# Nanobody variants against an Alcaligenes DUF3892 protein

A loop tryptophan with a methionine close by on either side was the most distinctive residue of this site on the DUF3892 domain-containing protein from Alcaligenes. Nearby strands added a tyrosine, a proline and a lysine, while loops supplied acidic side chains.

Target sequence: MAVSHHMPNDEGPNKNFMRWQMIEVAYVTKDMRRDPYERITHLGGAGWQRSQPDVVQQIEQGQEDYYILLDGIPAKLIVALSRFGAKYLKTELEVEEPHILLSLPSQAG

Starting nanobody: QLQLVESGGGLVQAGGSMRLSCAASRNIIIFLGGWHRQAPGKQRELVAKIFVTYPEYADSVKGRFTISRDNTKNTVYLQMNSLKVEDTAVYYCAALDGSGGVDYWGQGTQVTVSS

Predicted complex (target, then binder):
Amino acid sequence: MAVSHHMPNDEGPNKNFMRWQMIEVAYVTKDMRRDPYERITHLGGAGWQRSQPDVVQQIEQGQEDYYILLDGIPAKLIVALSRFGAKYLKTELEVEEPHILLSLPSQAG
Amino acid sequence: QLQLVESGGGLVQAGGSMRLSCAASRNIIIFLGGWHRQAPGKQRELVAKIFVTYPEYADSVKGRFTISRDNTKNTVYLQMNSLKVEDTAVYYCAALDGSGGVDYWGQGTQVTVSS
């Protein structure tokens, strides 16, 4: 069936397909001893949880897009680079430190 | 009740340009707007999307296509430059509004690129 061959045949992850759906982040887990840029350890929502580095990788590889709702208004998560060279997540609304993202609840519910 | 209406399609020579428009039937905030296309005998593919202000493009159209939106209206645009015969397809507009996860789709507009 020729339709089945539209999936990439590369040995690595499927990076060549852009997805329409976006994932809502409802909570973030935090290690308060960490620098704000690395303080978020995991992000999560309904039925899922992922480490910050994994979410960074998914965004950069075009595999998934993530957003939050701020009083019903969406804000996209983006990957930023700290002054120390570390990649971290923030929303499109923050200048540098991810204050809005850090303000999410620590657990779903 | 919400409808998306595409316009701007038609026949164009390879190397030419065309602008597609997608308008919502009522005033809404569009979280995510996008264009998909389906060529004969192929699966529908996402060509470009824009979340609020952040565009993304399929590799096959990067540098040639530009998605944009009118911040005062419920309209999403696709500017297509340097068109190739391979861009021939029915182009469908899609949108997600702020009501949480219900996709809206247009009926499609034909784009035909002749060599």

All structures and binding effects were computed, and none was measured. Numbering runs sequentially along each chain, without an antibody scheme. Each variant was compared with its parent, the best design up to that point.

## L32F, G34Y, Y54A and Y57H

L32F and G34Y in CDR1, together with Y54A and Y57H in CDR2, were predicted to weaken binding. The mutations added aromatic bulk to one loop and trimmed it from the other. Neither the starting design nor the variant could be placed reliably on the target, so contacts offered no explanation.

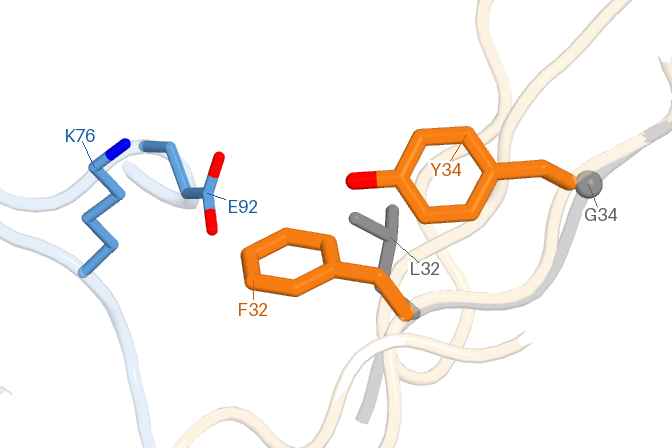
L32F and G34Y near target K76 and E92, with the parent overlaid on the variant's pose, old side chains in gray, new ones in orange and target residues in blue. Only one of the repeated predictions is pictured each time, with dashes for its possible hydrogen bonds; only those that persist from model to model count as bonds in the text.

## L32T

L32T was computed to be unfavorable. It replaced a CDR1 leucine with a smaller, polar side chain, and the binding mode remained too uncertain to interpret.

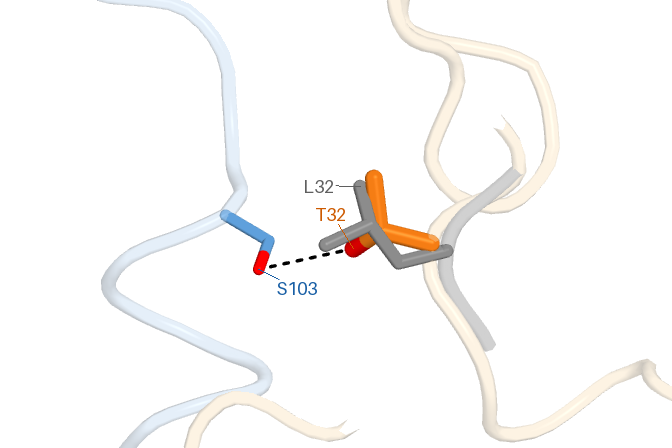
L32T near target S103, with the parent overlaid on the variant's pose.

## K49W

The CDR2 mutation K49W underperformed in silico. Exchanging a flexible cation for a broad aromatic ring produced no well-defined complex, and the starting design stayed the parent.

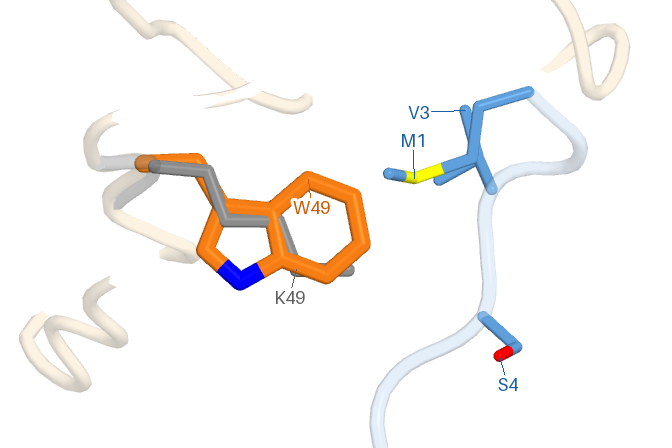
K49W near target M1, V3 and S4, with the parent superposed on the variant's pose.

## L32I, F51W, E56V and A95I

With L32I, F51W, E56V and A95I, predicted affinity decreased. The set put a beta-branched hydrophobic residue in each CDR, removing an acid in the process, and enlarged a CDR2 ring. The placement was still unreliable, leaving the cause open.

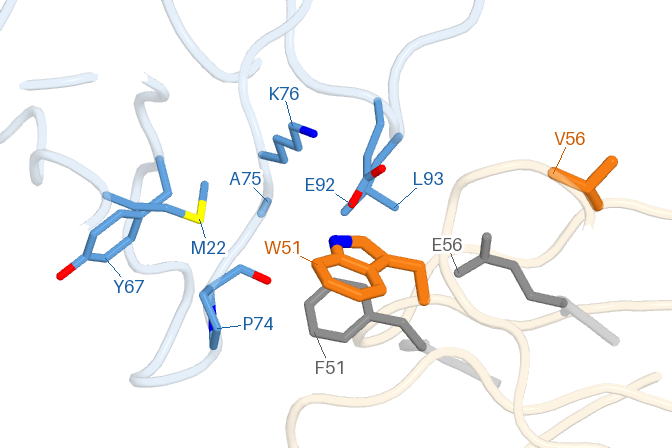
F51W and E56V with target residues including M22, Y67, P74, K76 and E92.

## F51N and D103S

Pairing F51N with D103S was predicted to be harmful. Small, neutral polar groups replaced a CDR2 ring and a CDR3 carboxylate. No trustworthy contacts were available, and the effects of the two mutations could not be separated.

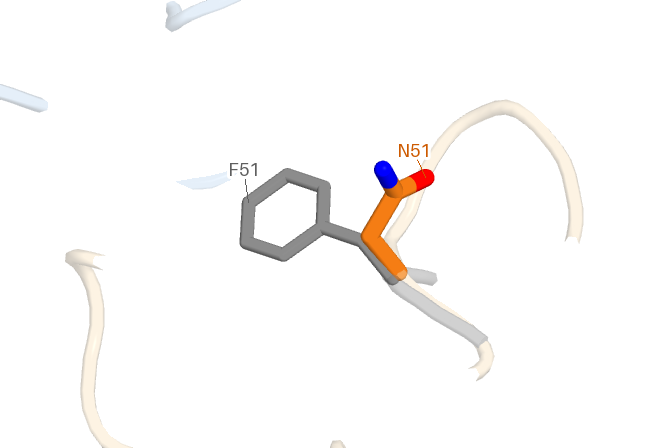
F51N, with the parent overlaid on the variant's pose and no target residue near enough to draw.

## I30L, G33M, V52T and G98L

The combination of I30L, G33M, V52T and G98L was predicted to strengthen binding. Unlike its parent, this variant adopted a well-defined position on the target. In CDR1, L30 rested against target P74 and M33 just grazed target W20, while T52 in CDR2 lay against target E92. In CDR3, L98 packed against target Y67 and hydrogen-bonded to it through its own backbone.

Leucine suits the nonpolar faces of proline and tyrosine rings, and replacing two glycines may also have steadied the loops. No single mutation could be credited, and all four were carried forward.

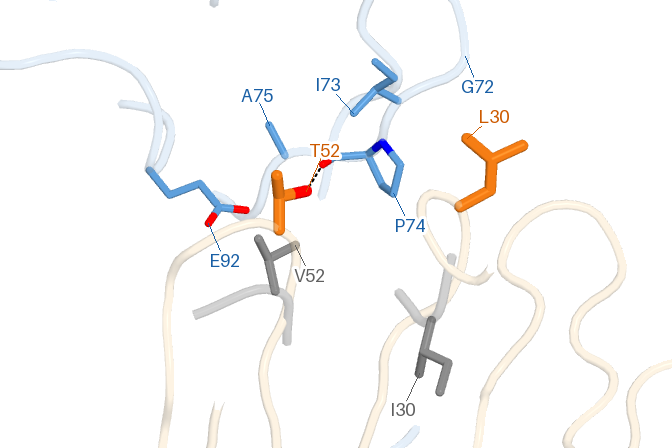
V52T and I30L beside target G72, I73, P74, A75 and E92.

## G34P and L98Y

G34P with L98Y was computed to be strongly unfavorable. In the parent, binder G34 had been at the edge of target W20, and binder L98 had engaged target Y67. The variant had no dependable pose. Proline may have distorted the CDR1 backbone, or tyrosine may have been too large for the leucine's place.

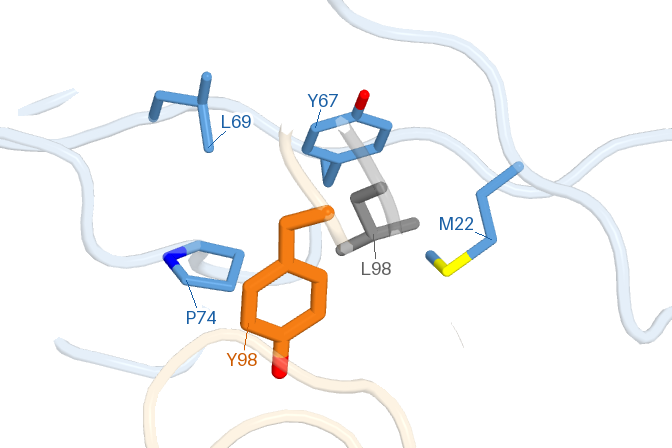
L98Y near target M22, Y67, L69 and P74, with the variant overlaid on the parent's pose.

## G34I and F51Y

When G34I and F51Y were introduced, predicted affinity decreased sharply. Binder F51 had been nestled among target M22, Y67, P74, A75 and K76, with binder G34 skimming target W20, but the variant could no longer be placed with confidence. A hydroxyl in that largely nonpolar patch and added bulk near the tryptophan were both plausible causes.

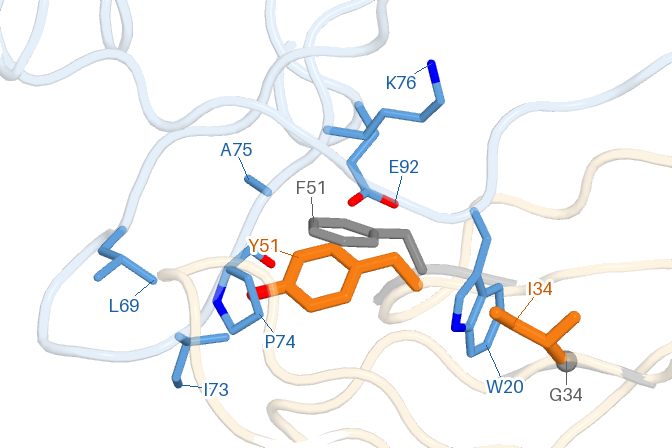
F51Y and G34I near target residues including W20, P74, A75 and K76, with the variant superposed on the parent's pose.

## L32F and T52F

L32F and T52F together were predicted to weaken binding. Binder L32 had leaned on target W20 and M22, and binder T52 on target E92. With two phenylalanines the binding mode became uncertain, perhaps because rigid rings fitted poorly where smaller side chains had sat.

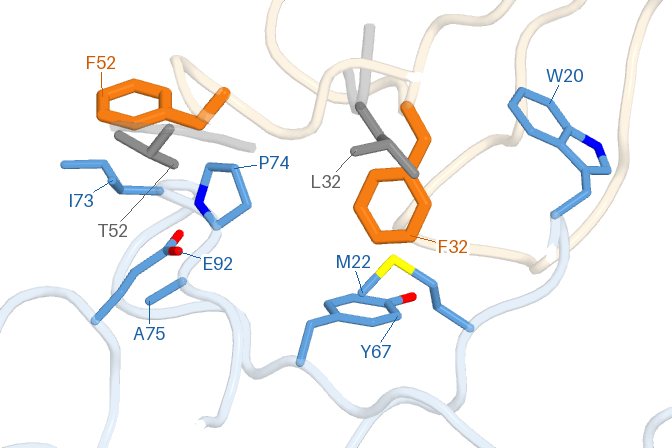
L32F and T52F with target residues including W20, M22, P74 and E92.

## D103T

D103T in CDR3 was predicted to strengthen binding greatly. The aspartate had hardly reached target W20, whereas the threonine both hydrogen-bonded to it and packed against it. A hydroxyl paired with a methyl group probably suited the tryptophan better than a carboxylate, which is costly to strip of water.

Elsewhere, binder E56 gained contact with target M18 and lost its salt bridge to target K76, and binder F51 lost contact with target A75. This variant became the parent.

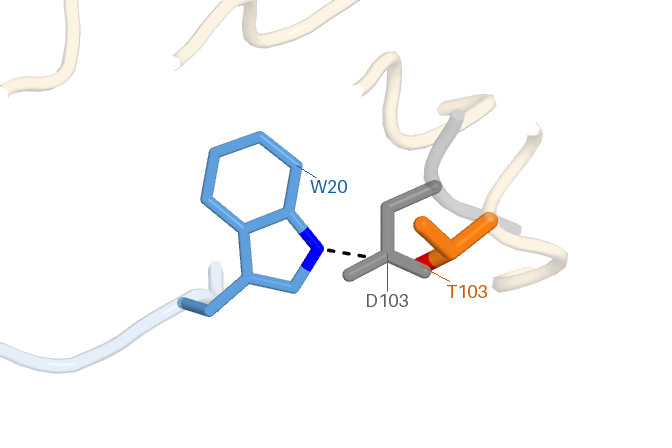
D103T beside target W20.

## F51L and Y54F

The CDR2 variant carrying F51L and Y54F outperformed its parent in silico. Binder L51 kept the phenylalanine's contacts with target M22, P74 and K76, and traded target Y67 for A75. Binder F54 still lay against target K76 and E92, but also reached target I78 and made a backbone hydrogen bond to E92.

The binder residues between them adjusted too. T52 gave up a hydrogen bond to target E92 and its packing against target P74, bonding instead to the P74 backbone, while T53 bonded to target E92 through both backbone and side chain. Binder L30 loosened from target P74. The slimmer side chains may have let CDR2 seat more closely, though their shares were not separated. Both were kept.

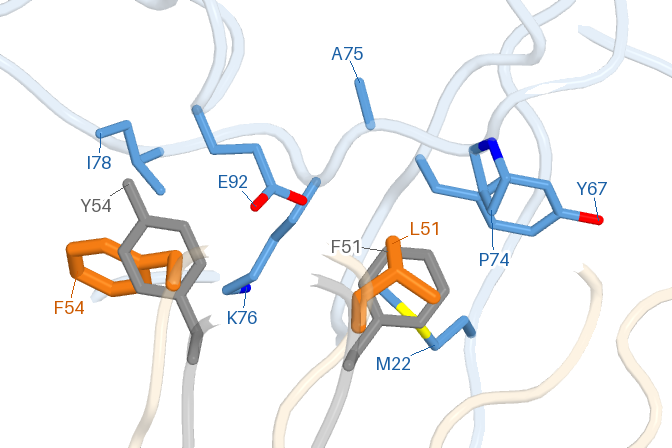
F51L and Y54F among target M22, Y67, P74, A75, K76, I78 and E92.

## G34P

On its own, G34P was predicted to be very harmful. The glycine's faint contact with target W20 disappeared, the proline found no lasting partner, and the nanobody shifted. Binder L30 regained target P74, but framework residues H36 and L46 came off target W20, and binder K49 lost its hydrogen bond to the target R19 backbone. Proline restricts the backbone and lacks an amide hydrogen, so it probably deformed the surface that received the tryptophan.

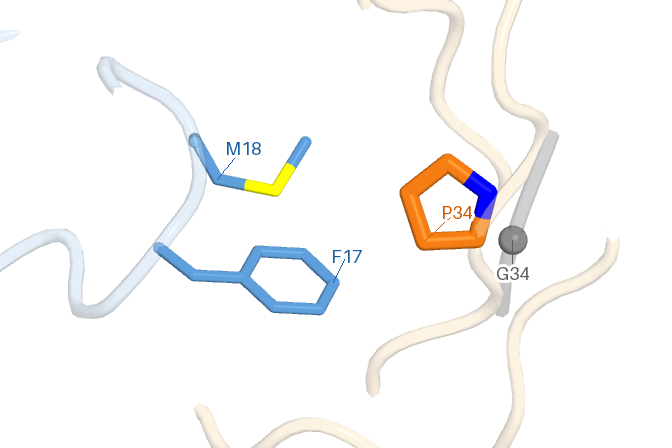
G34P near target F17 and M18, with the parent overlaid on the variant's pose.

## K49V and A94R

K49V plus A94R underperformed by a wide margin in silico. Binder K49 had packed against target M18, hydrogen-bonded to the target R19 backbone and formed a salt bridge with target D65. Valine touched target M18 and W20 but could supply neither polar interaction. In CDR3, R94 contacted target W20 as the alanine had, yet the pose moved and binder F54 and E56 no longer packed against target K76. Loss of the lysine's amine, crowding by the arginine, or both could have been responsible.

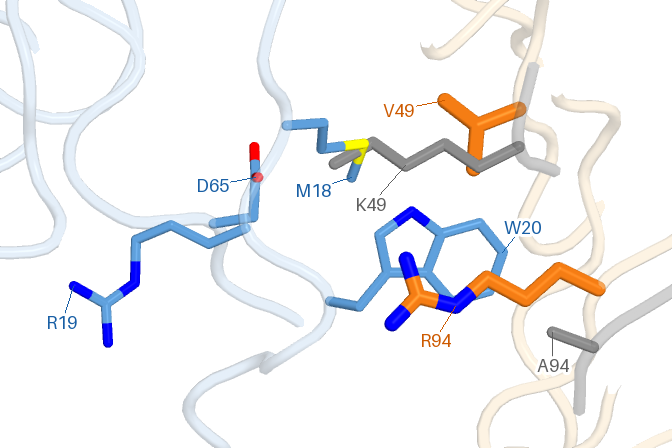
K49V and A94R with target M18, R19, W20 and D65.

## T53D

Predicted affinity decreased with T53D. The CDR2 threonine's hydrogen bonds to target E92 were lost, and the aspartate made no stable contact. Putting a negative charge in place of a hydrogen-bond donor next to a glutamate was the likely cause. Binder L51 and E56 also lost packing against target A75 and K76, respectively, and a new backbone hydrogen bond from binder G101 to target Q21 did not compensate.

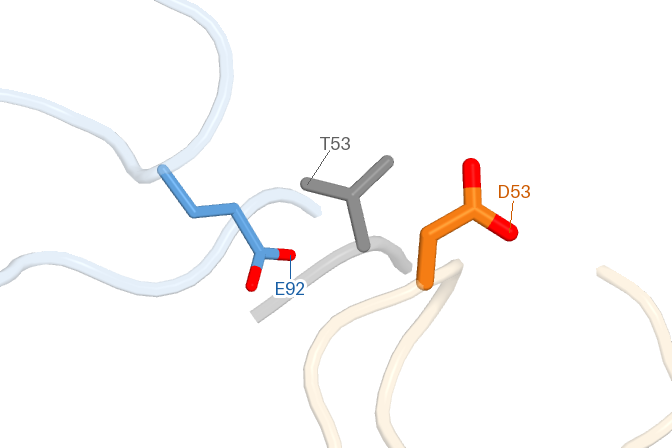
T53D beside target E92.

## L30F and L32I

The CDR1 pair L30F and L32I was computed to be highly unfavorable. Binder L30 had only brushed target L69, G72 and P74, whereas F30 settled against target G72 and I73. Binder I32 retained the leucine's partners, target W20 and M22.

These local contacts did not explain so large a drop. Farther away, binder L51 lost target P74 and binder L98 lost target M22, suggesting disturbed central packing despite gains at target R19 and Q21.

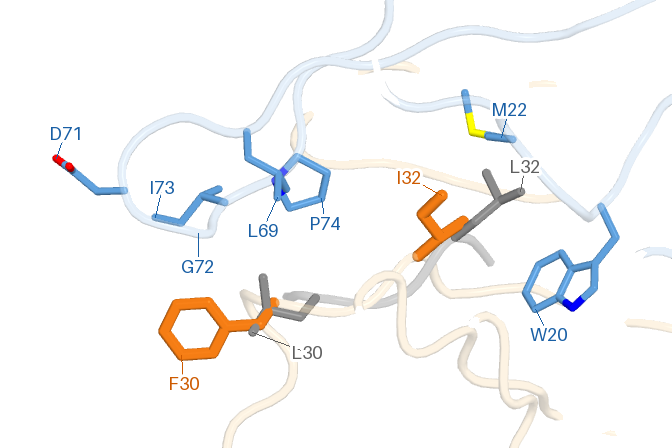
L30F and L32I with target residues including W20, M22, G72, I73 and P74.

## L30T, K49E, E56Q and Y57W

Together, L30T, K49E, E56Q and Y57W were predicted to weaken binding substantially. The charge reversal at binder position 49 put an acid beside target D65, formerly its salt-bridge partner. In a shifted pose, E49 paired with target K76 and hydrogen-bonded to target W20. Binder Q56 held target K76 by a hydrogen bond in place of a salt bridge, binder T30 packed against target P74, and binder W57 lost the tyrosine's marginal contact with target M18.

The hydrogen bond from binder T103 to target W20 also broke. Repulsion from target D65 may have driven the rearrangement, but that mutation was not tested alone.

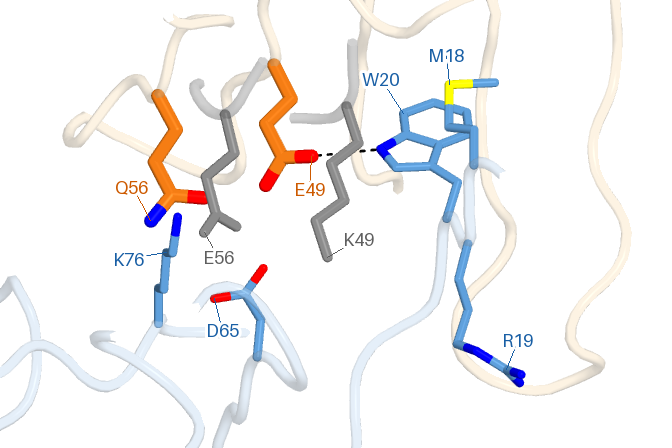
K49E and E56Q with target M18, R19, W20, D65 and K76.

## K49W, F54V, L98F and T103R

The variant with K49W, F54V, L98F and T103R underperformed severely in silico. Each mutation altered an engaged binder residue: K49 had paired with target D65, F54 had covered target K76, I78 and E92, L98 had met target M22, Y67 and P74, and T103 had bonded to target W20. No credible pose remained, so the loss could not be traced to any one position.

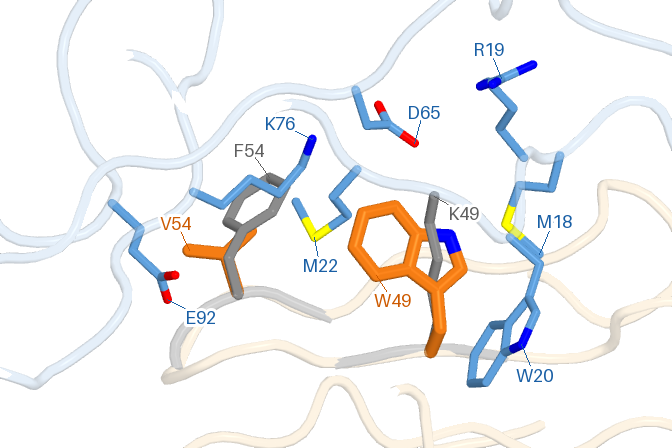
K49W and F54V near target residues including M18, D65, K76 and E92, with the variant overlaid on the parent's pose.

## G34L

G34L brought a large decrease in predicted affinity. The leucine packed against target W20, which the glycine had scarcely touched, but the nanobody was displaced. Binder L46 and W105 picked up target F17 and M7, respectively, while binder F54 and E56 lost their packing against target K76. Glycine probably left room for the tryptophan, so filling that space gained a local contact at the expense of the wider fit.

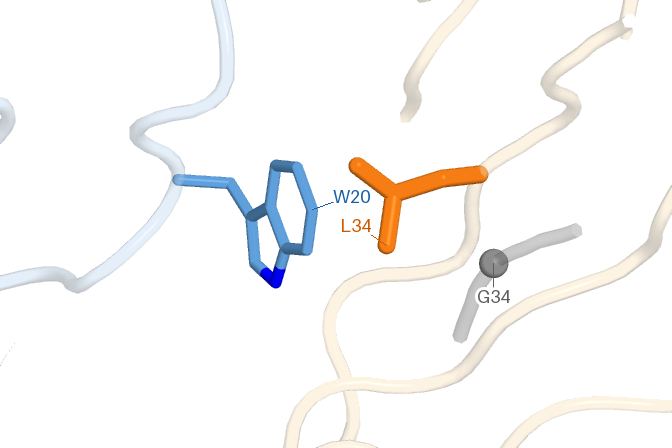
G34L beside target W20.

## T52Y

T52Y was predicted to be harmful. The CDR2 threonine's hydrogen bond to the target P74 backbone gave way to tyrosine packing against target I73. Binder T53 lost its hydrogen bonds to target E92, and binder F54 exchanged target K76 for L93. The ring probably pushed the loop out of position, and the parent was retained.

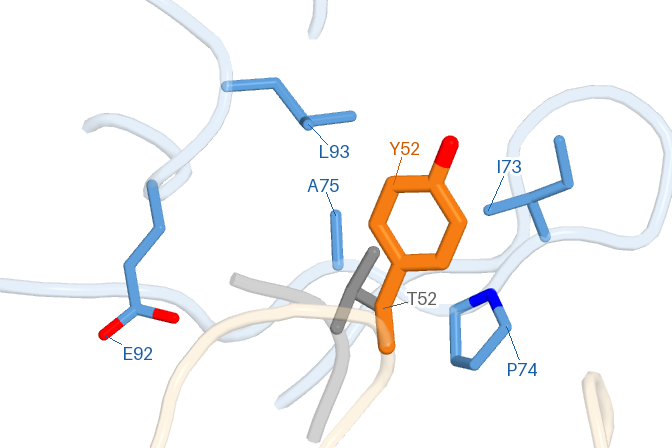
T52Y with target I73, P74, A75, E92 and L93.

## The design with I30L, G33M, F51L, V52T, Y54F, G98L and D103T

The best design overall carried these seven mutations and far outperformed the starting nanobody in silico, with a confidently modelled interface.

Final sequence: QLQLVESGGGLVQAGGSMRLSCAASRNIILFLMGWHRQAPGKQRELVAKILTTFPEYADSVKGRFTISRDNTKNTVYLQMNSLKVEDTAVYYCAALDLSGGVTYWGQGTQVTVSS

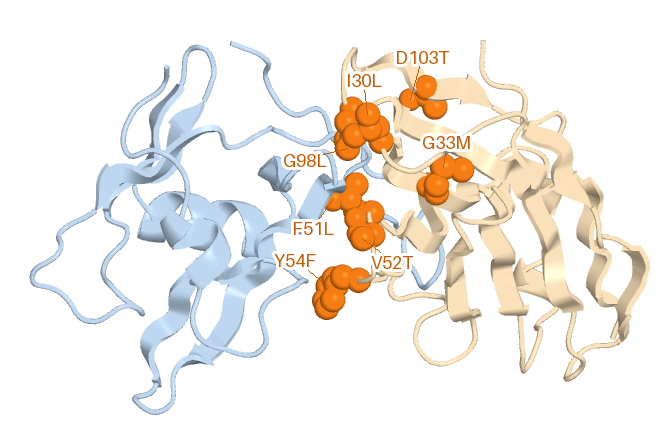
The whole final complex, with the target in pale blue, the binder in pale orange and side chains that differ from the start as orange spheres.

## What the predictions favored

The predictions favored a mostly nonpolar cradle for target W20, built from binder L32, H36, L46, A94, L96 and T103. Threonine at 103, offering both packing and a hydrogen bond, gave the clearest single gain over its predecessor, an aspartate. Open space appeared to matter as well: every variant that replaced binder G34 fared worse, and proline or leucine alone did so by a large margin.

Beside the cradle, the preferred design laid leucines 51 and 98 over target M22 and P74, with L98 also engaging target Y67, and set F54 against target K76, I78 and E92. Small hydrogen-bond donors were favored at binder positions 52 and 53, facing the target P74 backbone and E92. Binder K49 and E56 supplied complementary charges for target D65 and K76, although they were only ever changed alongside other mutations once the pose was defined.

The predictions argued against acids facing target E92 or D65, aromatic bulk at binder position 52, and anything larger than glycine at binder position 34. A new local contact tended not to pay when it displaced the rest of the nanobody.